# Antibody variants against a DUF1667 domain-containing protein

The target is a DUF1667 domain-containing protein from Treponema: METKSLICTACPRGCRLSVKIENENISVSGNKCPKGLSYGKTEAVCPMRILTSTIASSVEGFPRLPVKTSVEVPLKNFSEYMHLIRKLKADSSKMPGDIIVKNFAESGADLIAAGGSL

Starting antibody Fv, numbered sequentially along each chain: VH: QVQLQQSGPRLVRPSQTLSLTCAISGDSTSSKVTFVSWIRQSPSRGLEWLGRTSSDRTWQNDYAVSVKSRITVNPDTSRNQFTLQLNSVTPEDTALYYCARDGDYWNPTHDEFGYWGQGTLVTVSS VL: QSALTQPASVSGSPGQSITISCTGTSSDVGRLDLVSWYQQHPDKAPKVLLYEVSKRPSGVSSRFSGSKSGNTASLTISGLQAEDQADYHCSSENSSSTIVFGGGTKLTVL

Predicted starting complex, target first:
Amino acid sequence: METKSLICTACPRGCRLSVKIENENISVSGNKCPKGLSYGKTEAVCPMRILTSTIASSVEGFPRLPVKTSVEVPLKNFSEYMHLIRKLKADSSKMPGDIIVKNFAESGADLIAAGGSL
Amino acid sequence: QVQLQQSGPRLVRPSQTLSLTCAISGDSTSSKVTFVSWIRQSPSRGLEWLGRTSSDRTWQNDYAVSVKSRITVNPDTSRNQFTLQLNSVTPEDTALYYCARDGDYWNPTHDEFGYWGQGTLVTVSS
Amino acid sequence: QSALTQPASVSGSPGQSITISCTGTSSDVGRLDLVSWYQQHPDKAPKVLLYEVSKRPSGVSSRFSGSKSGNTASLTISGLQAEDQADYHCSSENSSSTIVFGGGTKLTVL
Repeated sequence: METKSLICTACPRGCRLSVKIENENISVSGNKCPKGLSYGKTEAVCPMRILTSTIASSVEGFPRLPVKTSVEVPLKNFSEYMHLIRKLKADSSKMPGDIIVKNFAESGADLIAAGGSL
Repeated sequence: QVQLQQSGPRLVRPSQTLSLTCAISGDSTSSKVTFVSWIRQSPSRGLEWLGRTSSDRTWQNDYAVSVKSRITVNPDTSRNQFTLQLNSVTPEDTALYYCARDGDYWNPTHDEFGYWGQGTLVTVSS
Repeated sequence: QSALTQPASVSGSPGQSITISCTGTSSDVGRLDLVSWYQQHPDKAPKVLLYEVSKRPSGVSSRFSGSKSGNTASLTISGLQAEDQADYHCSSENSSSTIVFGGGTKLTVL
């Protein structure tokens, strides 16, 4: 049996949830609405987040380019994603939304520029 | 079938530049970035990773600390050829040199060398 | 000196199970699940057996399995066969985004 405590961000209430995991059974308590139940089950198994970071840039005057994933990606993979991001370089100016890597790390999300380098 | 064909000289004199080429064929259906590493093998040092490059400039080249000051690995303009240049060689650079491509298994941006060239034995000697 | 430590040799009889260790540091083997294992027969290029610690490419026998605990990864070969006689190498990506190999292990099937 595994128990996790987390704060629901599905609505402004910020409910404190208790999630119990017994084999394949997941139970959530502390939720005030159905969104908290769904949120608790997802967060206990596979939390999803937008990843934001910077990559190297060879553009003069802009040594780092801010980047993000185009959609949420599994939080459990962030260490691996950050490891790959450290291998990237922008060799030209970028505009916000420009795709840096399509289908980044087979995640289903693109890695995109979060800001420009003009 | 993906195949890696290596070419280059088998004898290089000390202080010269060792230059090898790796041509990849049989990968006509993939649009994803190709990563190629150069790895050498000798009885005294075993397998030694030298560096990595890709077919896409978005990915940085990385080099082993032991050779970083002397090495360049690059894609050719064709994107299906990759080169290794190792400057100022000494007899300690005598080894069997391999090129290796990442596998297409689960996460192709990791260095899990699924495809290997046959190797090129390079002797550095006067 | 190789960055990862493997036993120089191991031996086993047909049908037995054997385990080859690969010990590194928290900066490589212990950092992420980026450990690979390669089999190399004489005069042949290495062939990948496992990647990401325990994942098997298509065509690799389920007799090969992998695990990791702390800074030590392990390759287990069950049901040992004569064709398993080869050199075995581990590798890991480290915190500097470079690859380090073990010194290799010669497996003898008795």

All structures and changes in binding described here are computed predictions, not measurements.

## 1. VH R57K + W106N

What happens when lysine replaces arginine in CDR-H2 and asparagine replaces tryptophan in CDR-H3?

Result: Predicted binding is stronger than for the starting design, and this variant becomes the reference. VH R57 rests against target D91, whereas the lysine only grazes target K89 and D91. VH position 106 hardly reaches target E106 with either side chain. A close approach of negative charges, VL E52 and target E80, also disappears. The contacts offer no clear explanation, and neither replacement can be credited alone.

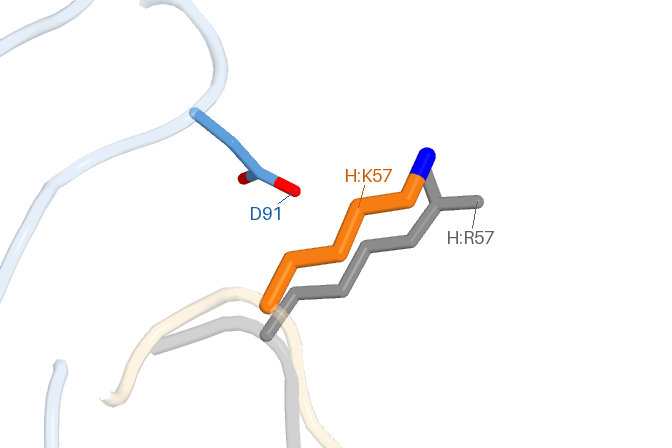
VH R57K beside target D91, with the old side chain gray, the new one orange and the target blue. Here and below, any dashes link polar atoms that lie close in one sampled model; the discussion ignores those that don't recur across predictions.

## 2. VH R52Y

How does tyrosine fare in place of this CDR-H2 arginine?

Result: It ranks far worse. VH R52 lies near target K87, another positive charge, so a neutral residue might seem helpful. Yet the variant cannot be placed reliably on the target, and the contacts do not explain why.

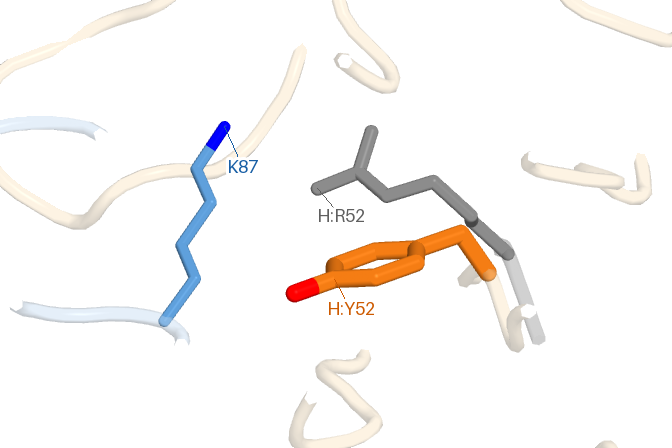
VH R52Y beside target K87.

## 3. VH N107G

What follows from reducing this CDR-H3 asparagine to glycine?

Result: Predicted binding is much weaker. In the reference, VH N107 lies against target E106 and makes a backbone hydrogen bond to it. The variant has no dependable binding geometry, perhaps because glycine both removes the side chain and loosens the loop.

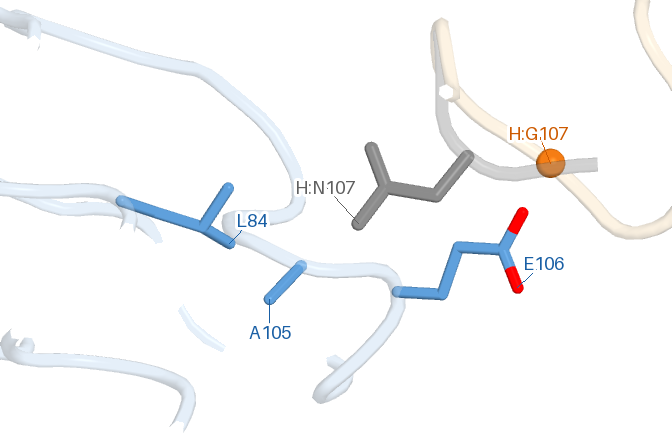
VH N107G overlaid on the reference pose, with target L84, A105 and E106.

## 4. VH H110L + VL S95L

What is the effect of placing leucine in both CDR-H3 and CDR-L3?

Result: The modelled interface deteriorates sharply. In the reference, VH H110 has no consistent target contact, while VL S95 makes a backbone hydrogen bond to target R86. The variant's placement is uncertain. Hydrophobic leucine may suit either polar position poorly, but the two effects cannot be separated.

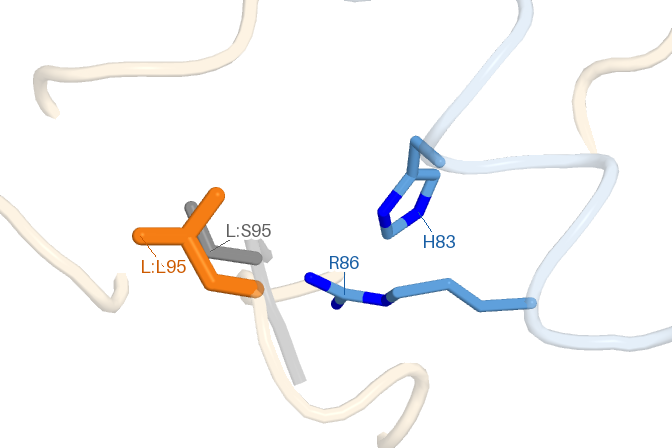
VL S95L with target H83 and R86.

## 5. VH K57S

How does a short serine compare with lysine at this CDR-H2 position?

Result: Serine ranks better and is carried into the reference. The lysine only brushes target K89 and D91, whereas serine hydrogen-bonds to D91. A compact hydroxyl appears to suit this loop aspartate better than a long, flexible positive side chain. The gain comes even though VL E52 again approaches target E80.

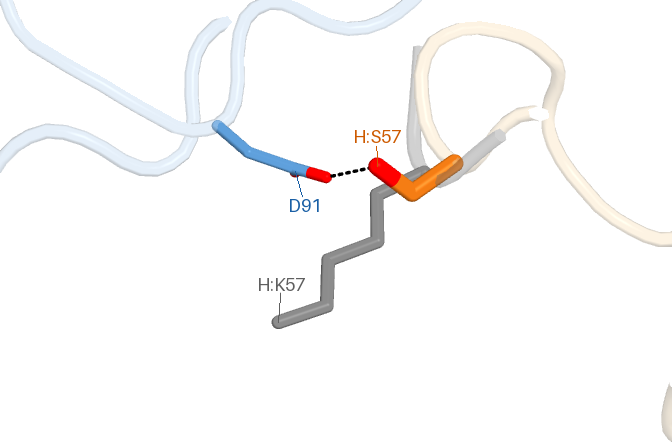
VH K57S beside target D91.

## 6. VH T58P

What does proline do at the neighbouring CDR-H2 position?

Result: Predicted binding is far weaker. VH T58 hydrogen-bonds to target K89, backbone to backbone, and no convincing complex emerges with proline. Proline lacks an amide hydrogen and restricts backbone shape, either of which could disrupt this pairing.

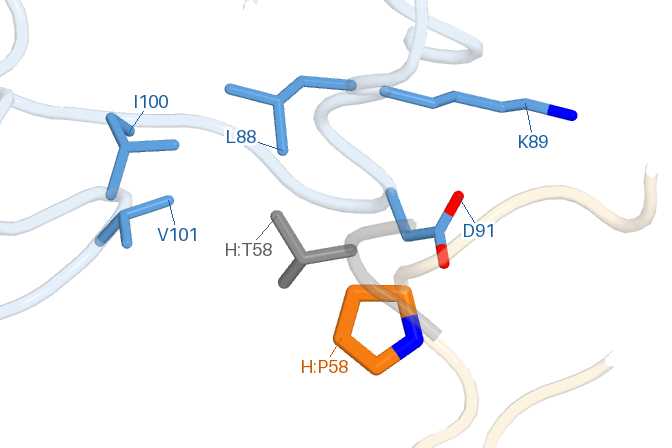
VH T58P overlaid on the reference pose, with target L88, K89, D91, I100 and V101.

## 7. VL L32Q

How does the design respond to glutamine in place of this CDR-L1 leucine?

Result: It ranks much worse. VL L32 nestles against S79 and H83 on a target helix. Glutamine trades that packing for a hydrogen bond to target S79, and VL S95 loses its bond to target R86. Nonpolar contact seems to be worth more here than the new polar one.

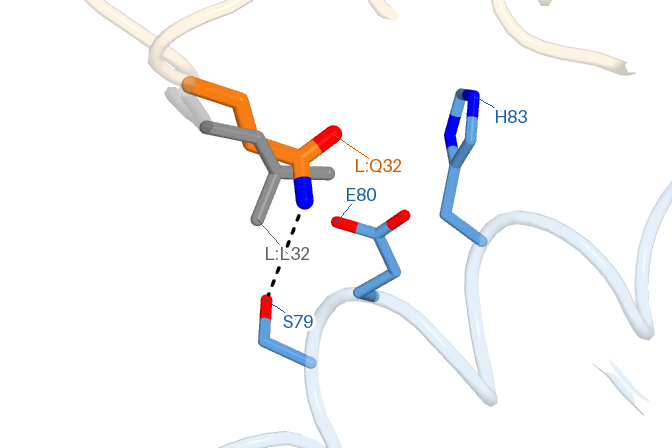
VL L32Q with target S79, E80 and H83.

## 8. VH W59Y

What changes when this CDR-H2 tryptophan becomes tyrosine, another aromatic residue?

Result: The modelled interface deteriorates greatly. VH W59 covers target L84, K87, L88 and V101. Tyrosine no longer reaches V101, and the antibody shifts. VH K32 gains a salt bridge to target E80 and VH F35 meets target L84 and K87, but hydrogen bonds are lost from VH S57 to target D91 and from VH Q60 to the backbone of target R86 and L88. The larger indole ring probably holds CDR-H2 in position on this mostly hydrophobic patch.

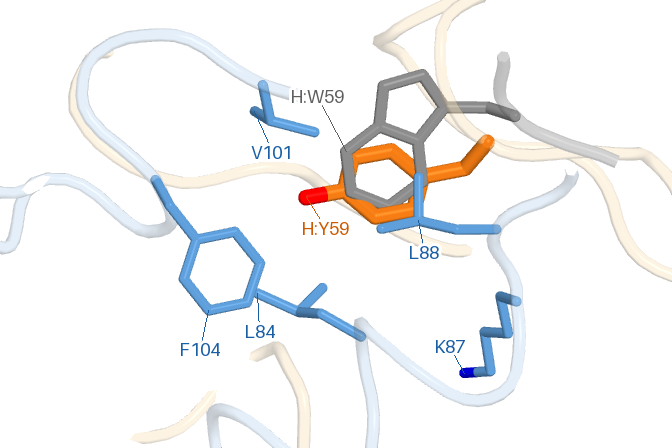
VH W59Y with target L84, K87, L88, V101 and F104.

## 9. VH Q60W

How does tryptophan perform in place of this CDR-H2 glutamine?

Result: The variant ranks far below the reference. VH Q60 lies along target K87, L88 and K89. Its side chain hydrogen-bonds to the backbone of target R86 and L88, while its own backbone pairs with that of K87. Tryptophan yields no reliable arrangement, plausibly because a bulky ring cannot reproduce the slender amide's bonding.

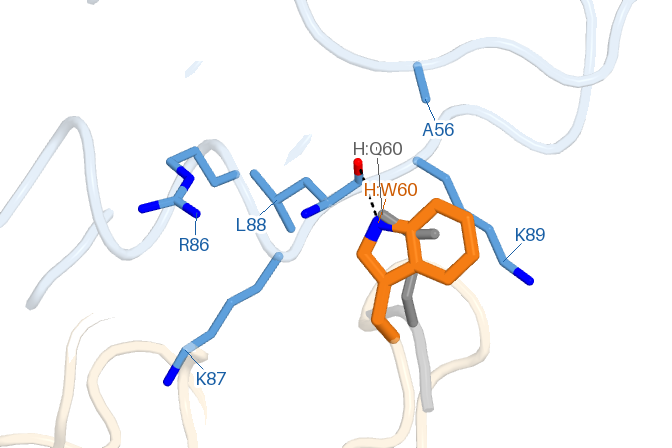
VH Q60W with target A56, R86, K87, L88 and K89.

## 10. VL S95M

What comes of exchanging this CDR-L3 serine for methionine?

Result: Predicted binding is weaker. The backbone hydrogen bond to target R86 survives, but VL R31 loses its hydrogen bond to target H83, VL L32 its packing against target S79, and VL L34 its contact with target H83. The longer side chain may nudge CDR-L1 away from the helix.

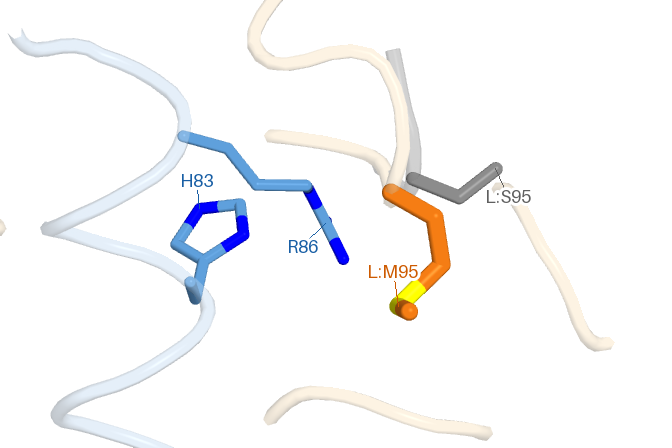
VL S95M with target H83 and R86.

## 11. VL R31Y

How does tyrosine fare in place of this CDR-L1 arginine?

Result: The modelled interface improves greatly, making this variant the reference. Like arginine, tyrosine rests on target H83 and hydrogen-bonds to it, but it also bonds to target R86. A neutral ring with a hydroxyl likely suits that positive neighbour better than another arginine does. Elsewhere, VH N107 gains a hydrogen bond to target E80, while VH Q60 and VL S95 give up their bonds to target R86 and VL L34 leaves target H83.

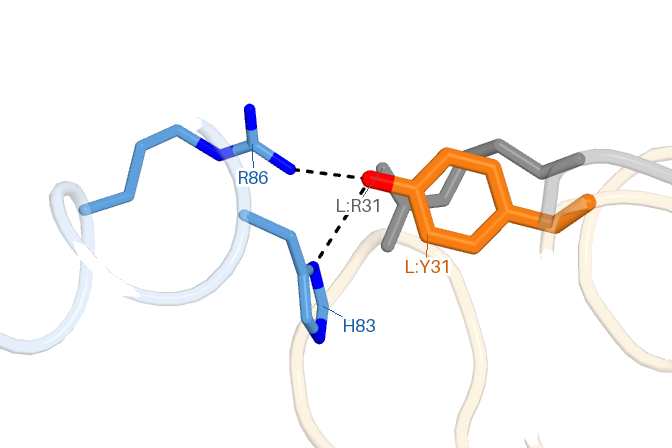
VL R31Y with target H83 and R86.

## 12. VL S97Y

What happens when tyrosine replaces this CDR-L3 serine?

Result: It ranks far worse. The serine only skims target H83 and K87, while tyrosine presses against both and against target R86. VL L34 also returns to target H83. However, VL Y31 loses its bond to target R86, and VH P108 its contact with target L84. The added bulk seems to displace more useful interactions.

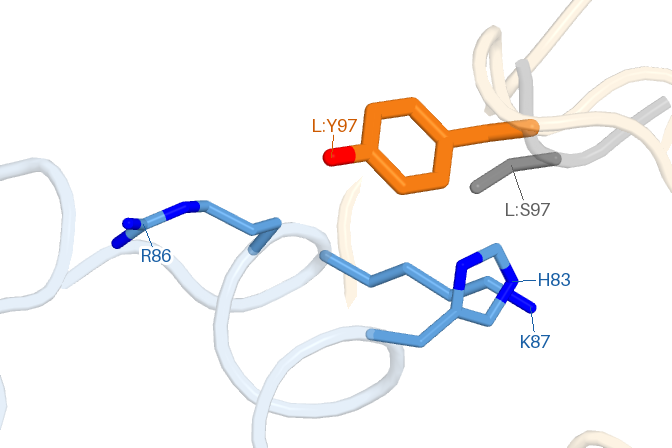
VL S97Y with target H83, R86 and K87.

## 13. VH R52Q + VL E93T

What is the effect of neutralizing a CDR-H2 arginine and a CDR-L3 glutamate together?

Result: Predicted binding weakens. Glutamine removes the positive charge near target K87, but threonine forfeits the salt bridge from VL E93 to that lysine, along with hydrogen bonding and packing at target H83. VH N107 and VH P108 also lose their contacts with target E80 and L84, respectively. Losing the glutamate is a plausible cause, though this variant does not isolate it.

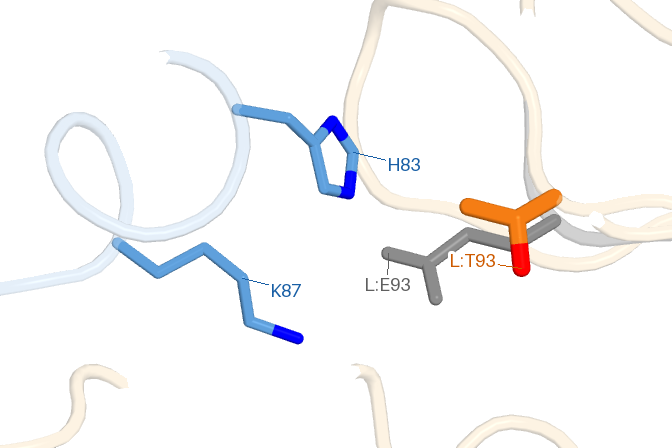
VL E93T with target H83 and K87.

## 14. VH N106Y + VL Y31L

How does tyrosine in CDR-H3 combine with leucine in CDR-L1?

Result: The pair ranks much worse. VH N106 makes a backbone hydrogen bond to target E106, and VL Y31 bonds to target H83 and R86. Neither new residue keeps a consistent target contact. VL L32 also leaves target S79, and contacts gained by VH Q60 and VL S97 do not compensate. Leucine's side chain cannot hydrogen-bond, which may matter, but either replacement could be responsible.

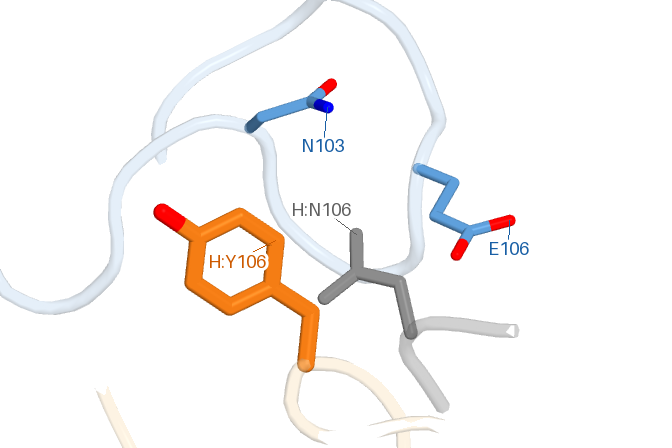
VH N106Y with target N103 and E106.

## 15. VH W59V + P108V

What follows from placing valine in both CDR-H2 and CDR-H3?

Result: Predicted binding is far weaker. In the reference, both positions contact target L84, with VH W59 extending to target K87, L88 and V101. The variant has no trustworthy placement. Valine is probably too small to stand in for tryptophan, though losing proline's rigidity may also contribute.

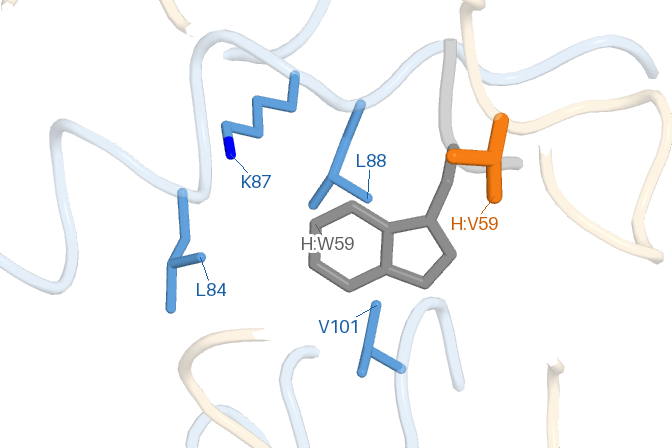
VH W59V overlaid on the reference pose, with target L84, K87, L88 and V101.

## 16. VH W59L

How does leucine alone compare with the CDR-H2 tryptophan?

Result: The modelled interface deteriorates severely. Without the indole spanning target L84, K87, L88 and V101, the antibody's position becomes uncertain. Together with the tyrosine variant, this suggests that neither hydrophobic nor aromatic character is enough without tryptophan's breadth.

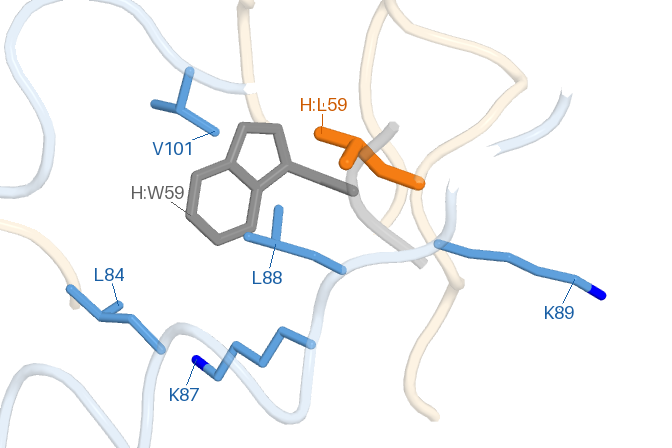
VH W59L overlaid on the reference pose, with target L84, K87, L88, K89 and V101.

## What the predictions favor

The best design is variant 11, which carries VH R57S + VH W106N + VL R31Y relative to the start. It ranks far better than the starting design, and its interface is modelled with confidence.

Its sequence is: VH: QVQLQQSGPRLVRPSQTLSLTCAISGDSTSSKVTFVSWIRQSPSRGLEWLGRTSSDSTWQNDYAVSVKSRITVNPDTSRNQFTLQLNSVTPEDTALYYCARDGDYNNPTHDEFGYWGQGTLVTVSS VL: QSALTQPASVSGSPGQSITISCTGTSSDVGYLDLVSWYQQHPDKAPKVLLYEVSKRPSGVSSRFSGSKSGNTASLTISGLQAEDQADYHCSSENSSSTIVFGGGTKLTVL

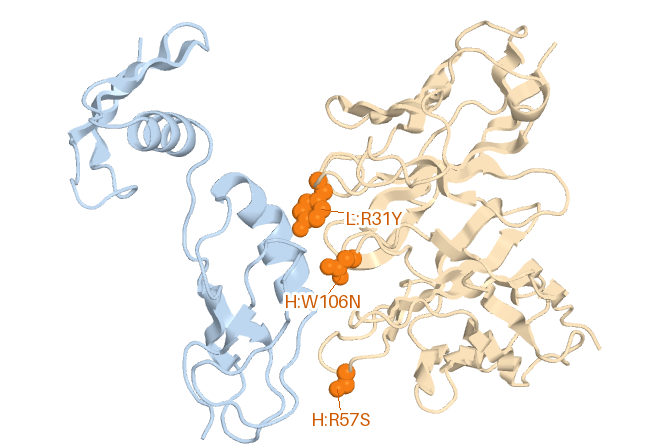
The final complex, with the target pale blue, the binder pale orange and side chains that differ from the start as orange spheres.

In CDR-H2, the predictions favor tryptophan at VH 59 over the patch around target L84, L88 and V101. Beside it they favor a small hydroxyl at VH 57 for target D91, with VH T58 and VH Q60 bonding to the target's backbone. CDR-H3 adds polar contacts from VH N106 and VH N107 to target E106 and E80, while VH P108 and VH T109 rest on target L84.

Around target H83, the preferred residues are a hydrogen-bonding aromatic at VL 31, a nonpolar leucine at VL 32 and, less certainly, a glutamate at VL 93 to pair with target K87.

The predictions disfavor smaller side chains at VH 59, proline at VH 58, glycine at VH 107, and added bulk at VH 60, VL 95 or VL 97. They also favor keeping VH R52 despite its positive neighbour, since both variants that replace it rank worse.